Client: The target is phosphoglycerate mutase from Sporomusaceae.

Target sequence: MRIGLIRHFEVECPHKWMMSAKEFSEWVNLYDGSPIKIMDLIIEQGTWEKCYCSNLSRTIETAQHIYRGDITKSELIREVPISPAFDSKIKLPYIFWLLAGRLAWLSSQQSQLESIKQTRDRVKRFISSILEEDNVLIVTHGFLMLQIKEQLINMGFRGDEFKKAKYGKVYVFERSQ

Starting minibinder: MSEKAKEIYNSLDDSEKEALAEFAKIIYKILGIKDADEYSDEEDKGFVDFLEKLFEELEDILI

This is the structural model for those sequences.
């Protein structure tokens, strides 16, 4: 079984370096609705037999640009949602809000809509739902791709190593059976 | 891109600049970088470039 993972193209979203908790929440919403920077990348149809994307516009638009054929949307591969780890009117670096939010997710804190256990569960459900298929292209998100990679390795897949997903690169994973 | 980052940094007030410096020191400590103070205080020309690069690298992992 062969799976390709690709991150959506880069999002064009302005941001401040310093944000309150409210401004960070507003920026996350703006990011989710922002256009992507189109890259000149086309995937040959014969390479991948099926294509999945998340329900978020940035993956839908990326998949429509790179894949010729039918694209199936799945909420199970949406990015891990992020919220401010705590309420603050004091402005903090936006990267602090990102780090704190991912640490809160890791610790299953109630500030986040979703815990690490819930993320791992939906990733496992998605991968299990496609195990009868082959040559599957998955257009998803940078942080979720790390969770998908972990699950694929745990299921006996071997593939490309990455610590962060590069734009415009397909990471290939294979399992003999 | 470093010119845009310089404009953003120069628009910050003193308390915001202090918060960025403290944040950078914390990140250096967590990552085990020995020369955290070398990047924050004595490299004025390079500090903004360092922050921009750090933010881009962390952002690419976190989103």
């Amino acid at each position: 079984m062969r799976i390709g993972l690709i991150r959506h193209f880069e999002v064009e979203c302005p941001h401040k370096w310093m944000m309150s908790a409210k401004e960070f929440s507003e920026w996350v919403n703006l990011y989710d609705g922002s256009p992507i920077k189109i890259m000149d990348l086309i995937i040959e149809q014969g390479t991948w037999e099926k294509c999945y994307c998340s329900n978020l516009s940035r993956t839908i638009e990326t998949a429509q640009h790179i894949y010729r054929g039918d694209i199936t949307k799945s909420e199970l591969i949406r990015e891990v949602p992020i919220s401010p780890a705590f309420d603050s009117k004091i402005k903090l670096p936006y990267i602090f809000w990102l780090l704190a939010g991912r640490l809160a997710w890791l610790s299953s804190q109630q500030s986040q809509l979703e815990s690490i256990k819930q993320t791992r569960d939906r990733v496992k459900r998605f991968i299990s739902s496609i195990l009868e298929e082959d040559n599957v292209l998955i257009v998803t998100h940078g942080f979720l791709m790390l969770q998908i990679k972990e699950q694929l390795i745990n299921m006996g897949f071997r593939g490309d190593e990455f610590k962060k997903a590069k734009y415009g690169k397909v990471y290939v994973f294979e399992r003999s059976q | 891109m470093s010119e845009k980052a310089k404009e953003i940094y120069n628009s910050l007030d003193d308390s915001e600049k202090e918060a960025l410096a403290e944040f950078a020191k914390i990140i250096y400590k967590i990552l085990g970088i020995k020369d955290a103070d070398e990047y924050s205080d004595e490299e004025d020309k390079g500090f903004v470039d360092f922050l921009e690069k750090l933010f881009e690298e962390l952002e690419d992992i976190l989103i």

Consultant: Every structure and binding effect here is computed rather than measured.

Client: In the first trial, does A5V cost us anything in binding to the target?

Consultant: Yes, predicted binding drops. A5, in the binder's first helix, rests against the target's W17. Valine's branched side chain may crowd that spot, but the variant cannot be placed reliably on the target, so this is conjecture. The starting design remains the incumbent, our best so far.

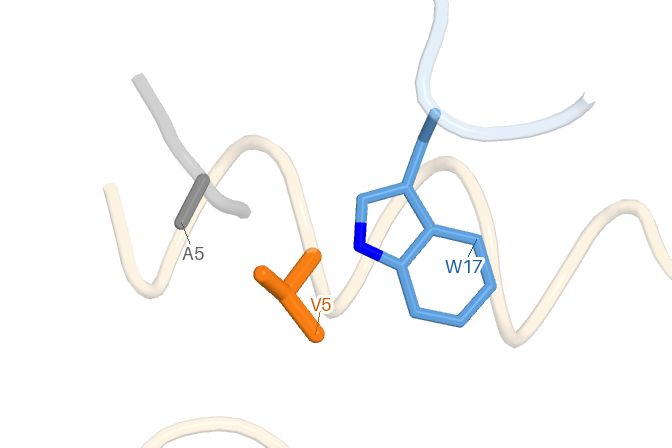
A5V beside target W17, with the old side chain gray, the new one orange and target residues blue. Each close-up shows one of several predicted models, with close polar atoms joined by dashes; the text counts only contacts that most of the models share.

Client: Suppose someone swaps in F23Y. Is that an upgrade for binding?

Consultant: No, a predicted downgrade. F23, in the second helix, lies against the target's P93, I95, F96 and L99. Tyrosine's hydroxyl may be costly to bury among those nonpolar groups, though there is no dependable model of the variant's complex to confirm it. We keep F23.

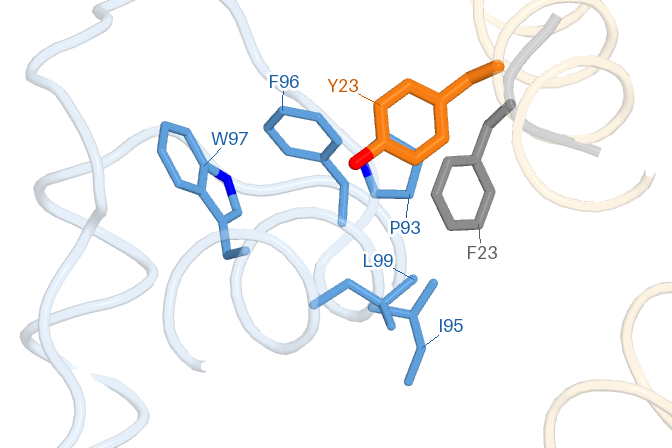
F23Y laid onto the earlier design's pose, with target P93, I95, F96, W97 and L99.

Client: Any binding penalty from I63L?

Consultant: None; it's a predicted bonus, and this becomes the incumbent. At the binder's C-terminus, isoleucine touches the target's Y31 and L98, whereas leucine touches Y31 and W27. Moving the branch farther from the backbone probably suits that aromatic pair, even though the binder's D60 loses a backbone hydrogen bond with target R7.

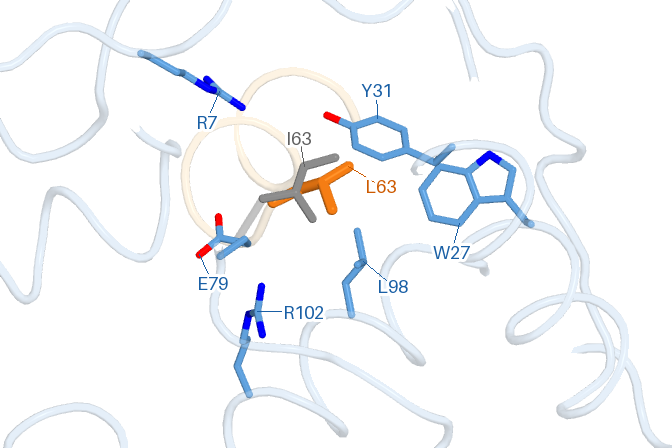
I63L among target R7, W27, Y31, E79, L98 and R102.

Client: I'd welcome your opinion on whether A19D pushes affinity up or down.

Consultant: Up, by a large predicted margin, so it carries forward. Alanine, in the second helix, only grazes target M18. Aspartate lies against target I90 and K91 and hydrogen-bonds to the K91 backbone, which a methyl group cannot do.

Other contacts shift too. Binder E16 gains a salt bridge with K91, and binder F23 trades target I95 for L92. The binder's A5 and L20 leave target W17 and P93, respectively. The gain plausibly comes from anchoring the helix to this target loop.

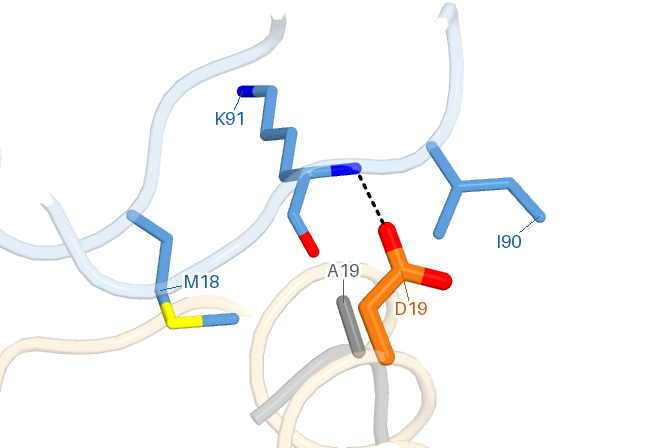
A19D with the old binder laid onto the new pose, beside target M18, I90 and K91.

Client: Categorise F55K: affinity-enhancing, affinity-reducing, or affinity-neutral.

Consultant: Strongly affinity-enhancing in the predictions, and it joins the incumbent. Just before this mutation, F55 in the third helix contacts only target I95. Lysine keeps that contact, adds target Y94 and hydrogen-bonds to target H15. Binder E59 also settles against Y94 with a hydrogen bond. Lysine seems to suit this mixed surface because its carbon chain can pack while its tip finds a polar partner.

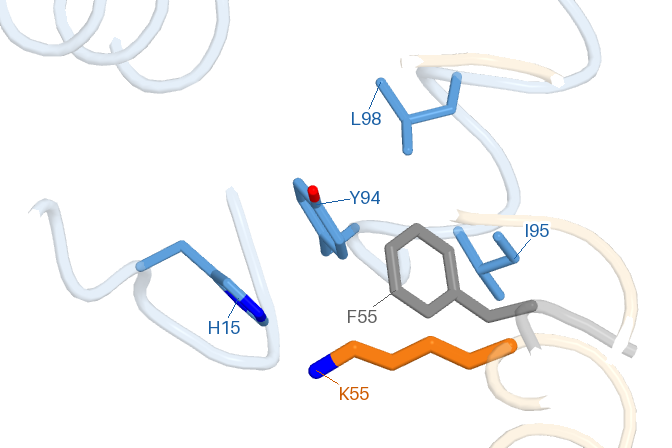
F55K with target H15, Y94, I95 and L98.

Client: Describe the change in predicted affinity resulting from L62V.

Consultant: It holds steady. Near the end of the third helix, either residue meets the target's L98, L99 and R102 and makes a backbone hydrogen bond with R102. With valine, binder L54 and L58 also reach L99, perhaps making up for the shorter side chain. The incumbent keeps leucine.

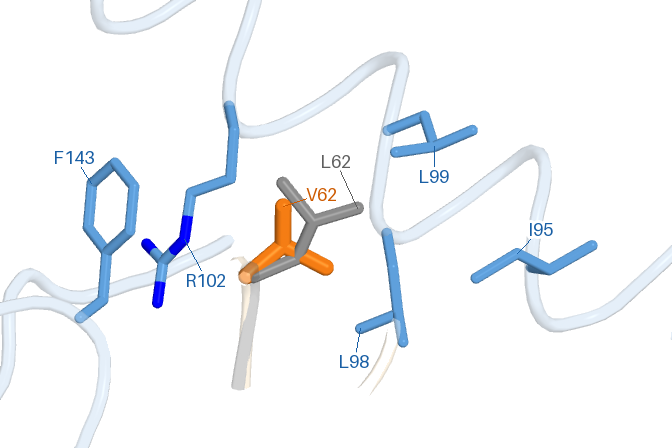
L62V with target I95, L98, L99, R102 and F143.

Client: Does V48L cost us anything in binding?

Consultant: Yes, binding is predicted to weaken, so V48 stays. This third-helix valine sits against target W17, while leucine finds no lasting contact. Binder L51 also loses target W17 and I95, and binder E52 loses its hydrogen bond to W17. New contacts from the binder's L54 and K55 apparently don't compensate, suggesting that shape matters more here than extra hydrophobic bulk.

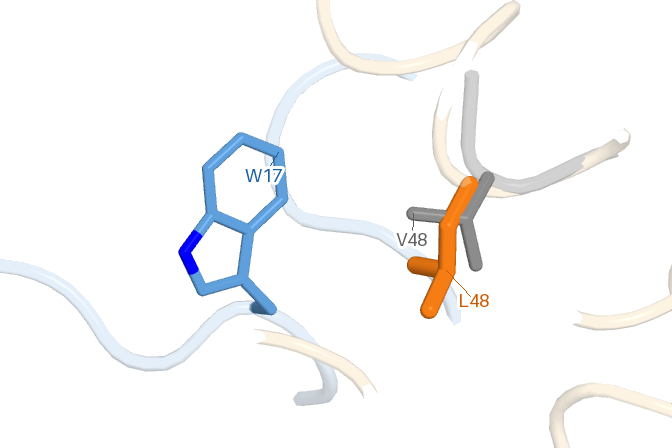
V48L beside target W17.

Client: Suppose the next trial swaps in D44L. Would that be an upgrade?

Consultant: Yes, a predicted upgrade, and it carries forward. Neither residue at this third-helix position holds a contact with the target, so the interface doesn't explain it. Leucine favors helices more than aspartate does and might steady the binder's fold, but that is only a possibility.

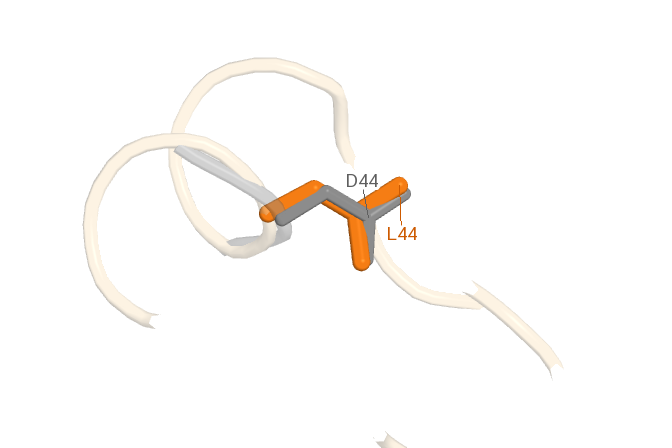
D44L, with no target residue close enough to be drawn.

Client: Any binding penalty from D60E?

Consultant: None predicted, and no bonus either. D60, in the third helix, forms a salt bridge with target R7 and touches target K164. The longer glutamate keeps the bridge, adds a backbone hydrogen bond with R7, and trades K164 for packing and a hydrogen bond with target Y167. However, it approaches the target's negatively charged E10, and binder E56 loses a backbone hydrogen bond with K164. These effects may cancel, and we keep D60.

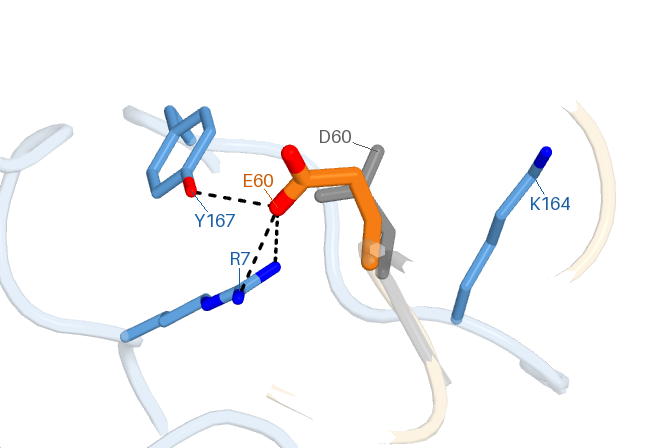
D60E with target R7, K164 and Y167.

Client: In your opinion, does L63F push affinity up or down?

Consultant: Neither direction, the predictions suggest. Phenylalanine retains target W27 and Y31 and adds I82 and L98, while binder E57 loses a backbone hydrogen bond with target K164. There appears to be room for a ring, but no net reward for it. L63 stays.

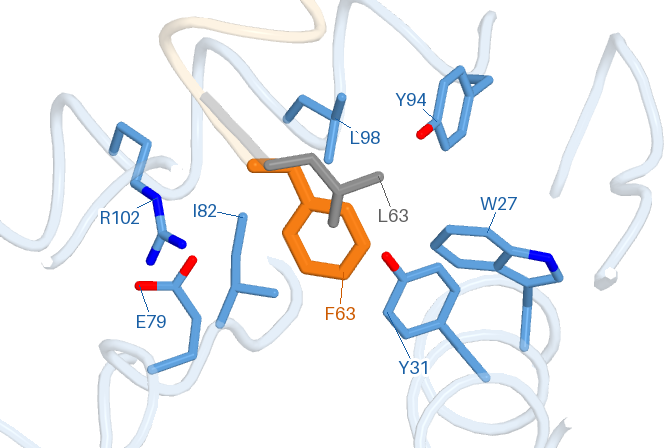
L63F with target residues including W27, Y31, I82 and L98.

Client: How would you categorise E16F: enhancing, reducing or neutral for affinity?

Consultant: Affinity-reducing, as modelled. E16, in the binder's second helix, lies against target M18 and K91 and pairs with the lysine's charge. Phenylalanine keeps only the packing against K91. Either lost interaction could matter, as could putting a ring in a partly polar site; this trial cannot separate them. The incumbent stands.

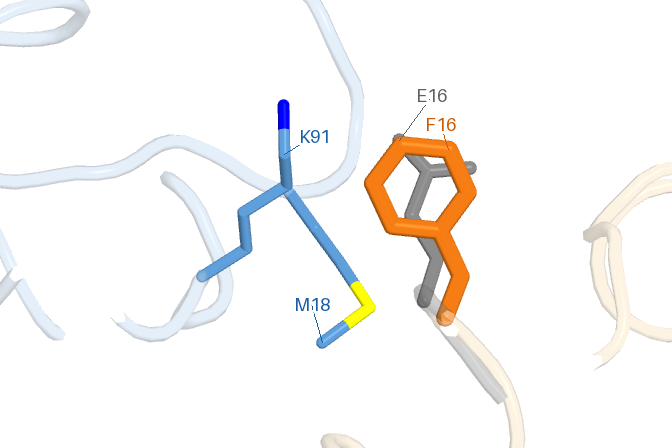
E16F beside target M18 and K91.

Client: Describe what E16N does to predicted affinity.

Consultant: Predicted affinity holds steady. Asparagine keeps target M18 but gives up K91 entirely. The salt bridge therefore looks dispensable, and phenylalanine's problem is more likely the lost M18 contact or its nonpolar bulk. With no gain, we retain E16.

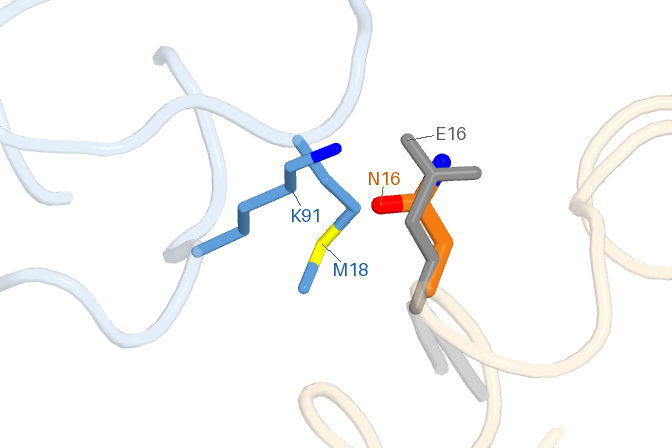
E16N beside target M18 and K91.

Client: Does I61K cost us any binding?

Consultant: No cost; predicted binding holds. I61, in the third helix, leans on target K164. Lysine touches both K163 and K164 of the target, but binder E57 loses its salt bridge with K164. Broader contact may be offset by a less favorable arrangement of charges, and the mutation is left out.

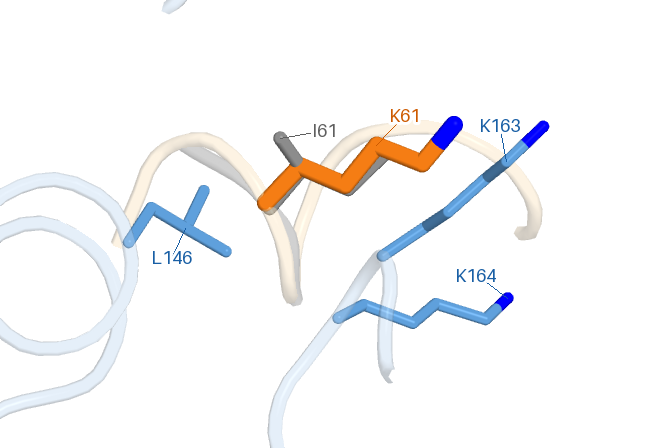
I61K with target L146, K163 and K164.

Client: Suppose someone puts in E16R. Is that an upgrade for binding?

Consultant: No, more of a wash in the predictions. Arginine still touches target M18 and K91, hydrogen-bonds to the M18 backbone, and replaces the K91 salt bridge with one to target E23. Against that, it sits near the target's positive K16 and K91, and binder E56 loses its backbone hydrogen bond with target K164. A polar residue touching M18 seems sufficient, whatever its charge. The incumbent is unchanged.

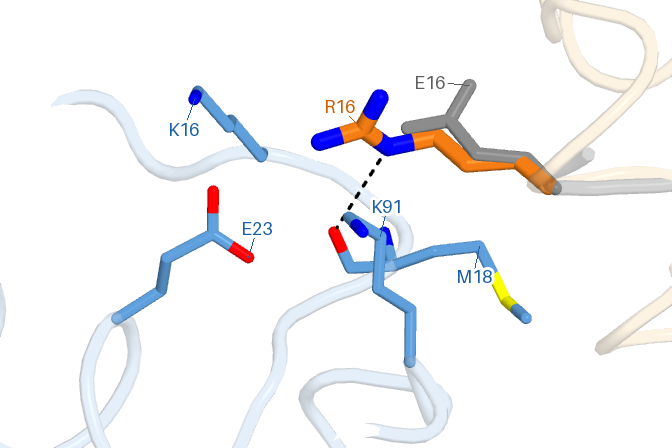
E16R among target K16, M18, E23 and K91.

Client: Any binding penalty from L20R?

Consultant: Yes, a large predicted penalty. L20, in the second helix, nestles against target W17 and M18, and arginine keeps only M18. Binder L12 also loses M18, and binder L51 loses target I95. A long, charged side chain probably disrupts this hydrophobic cluster, so L20 stays.

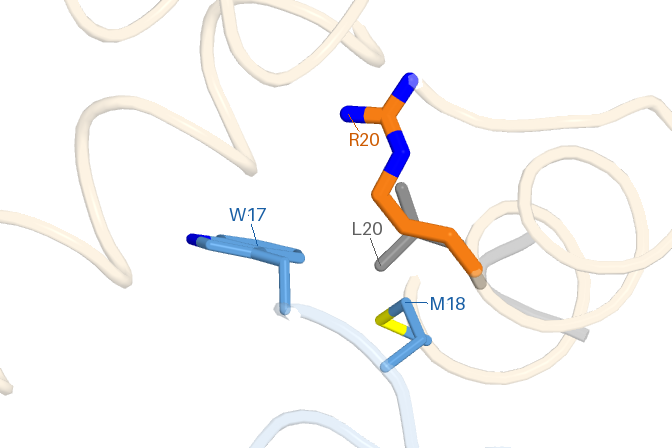
L20R beside target W17 and M18.

Client: I'd welcome your view on whether D19H moves affinity up or down.

Consultant: Neither way, it seems from the modelling. Like aspartate, histidine lies against target I90 and K91 and hydrogen-bonds to the K91 backbone. That suggests these contacts matter more than negative charge. The incumbent keeps D19.

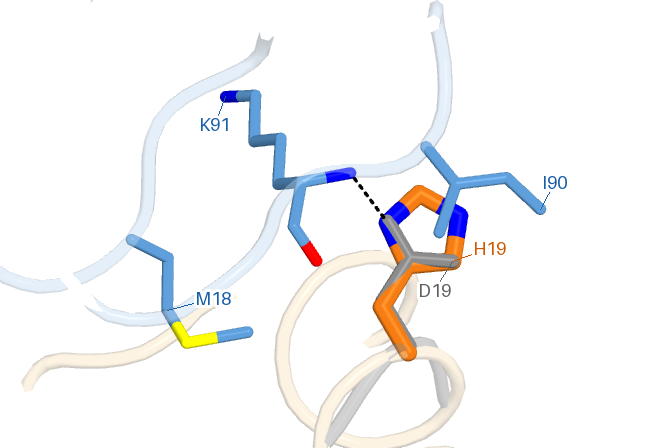
D19H with target M18, I90 and K91.

Client: Categorise F23W as affinity-enhancing, affinity-reducing or affinity-neutral.

Consultant: Affinity-neutral, by prediction, so F23 stays. Tryptophan keeps target L92, P93 and F96, and adds I90 and a hydrogen bond to the K91 backbone. Binder I27 and L51 reach F96, while binder L54 replaces L51 against target I95, all without net benefit. Since a larger ring fits, size alone is unlikely to explain the tyrosine result, though that trial uses an earlier incumbent.

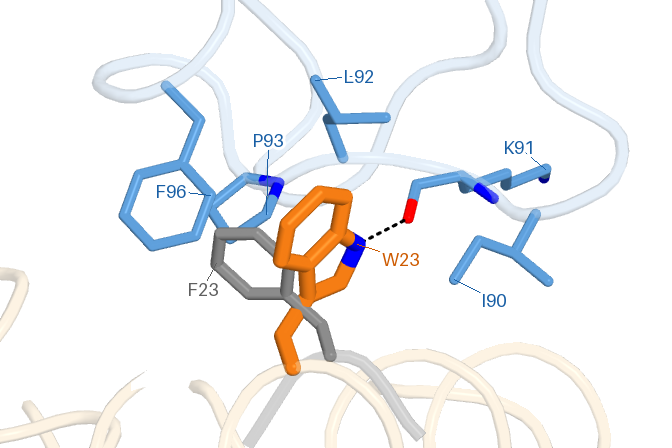
F23W with target I90, K91, L92, P93 and F96.

Client: Describe the change in predicted affinity from L54P.

Consultant: Predicted affinity falls, and the mutation is dropped. L54 only brushes target I95, and proline makes no lasting contact. Binder L58 takes over from L51 against I95, and binder E56 and E57 lose their backbone hydrogen bonds with target K164. Proline lacks the amide hydrogen a helix relies on, so it probably distorts the third helix.

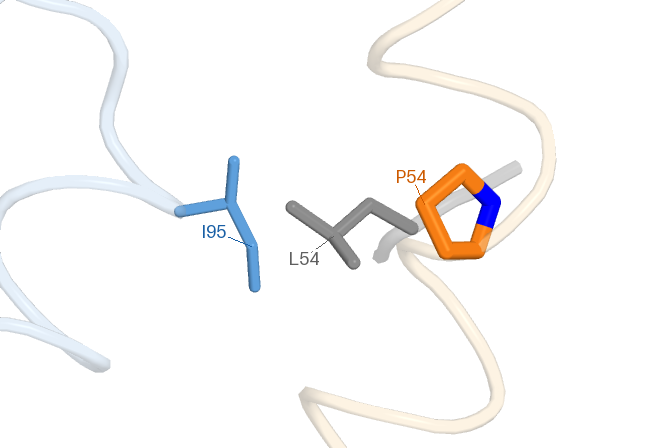
L54P beside target I95.

Client: Which design ranks best overall?

Consultant: The one carrying I63L, A19D, F55K and D44L. Its predicted binding is far better than the starting design's, and its interface is modelled with confidence.

Final sequence: MSEKAKEIYNSLDDSEKEDLAEFAKIIYKILGIKDADEYSDEELKGFVDFLEKLKEELEDILL

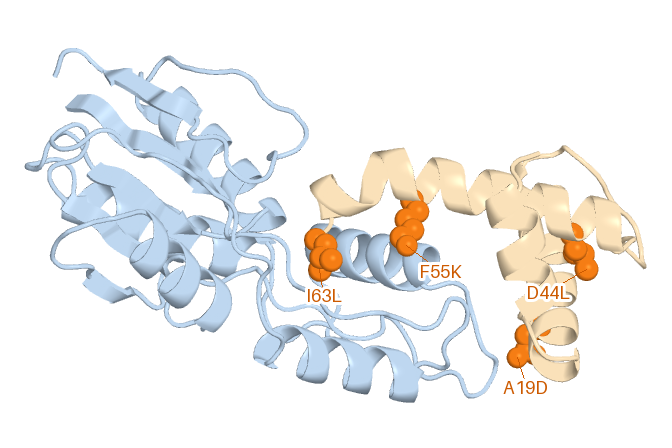
The whole final complex, with the target pale blue, the binder pale orange and the side chains that differ from the start as orange spheres.

Client: What does this target want from a binder?

Consultant: The predictions favor closely fitted aliphatic side chains around target W17 and M18, supplied by binder I8, L12, L20, V48 and L51. Along the target's stretch from I90 to F96, they favor phenylalanine or tryptophan at binder position 23, and a residue at 19 that can hydrogen-bond to the K91 backbone, such as aspartate or histidine. Position 16 accepts varied polar residues that keep touching M18.

In the third helix, they favor lysine over phenylalanine at 55, reaching target H15 and Y94, and leucine over aspartate at 44, for reasons the contacts don't show. Either acidic residue serves at 60, opposite target R7, and either isoleucine or lysine at 61. The binder's end does well with leucine or valine at 62, and leucine or phenylalanine at 63 against target W27 and Y31.

They weigh most heavily against arginine at 20, and also disfavor valine at 5, phenylalanine at 16, tyrosine at 23, leucine at 48 and proline at 54. Extra contacts alone often leave predicted affinity unchanged, so judge each mutation by what its neighbours lose as well as by what it gains.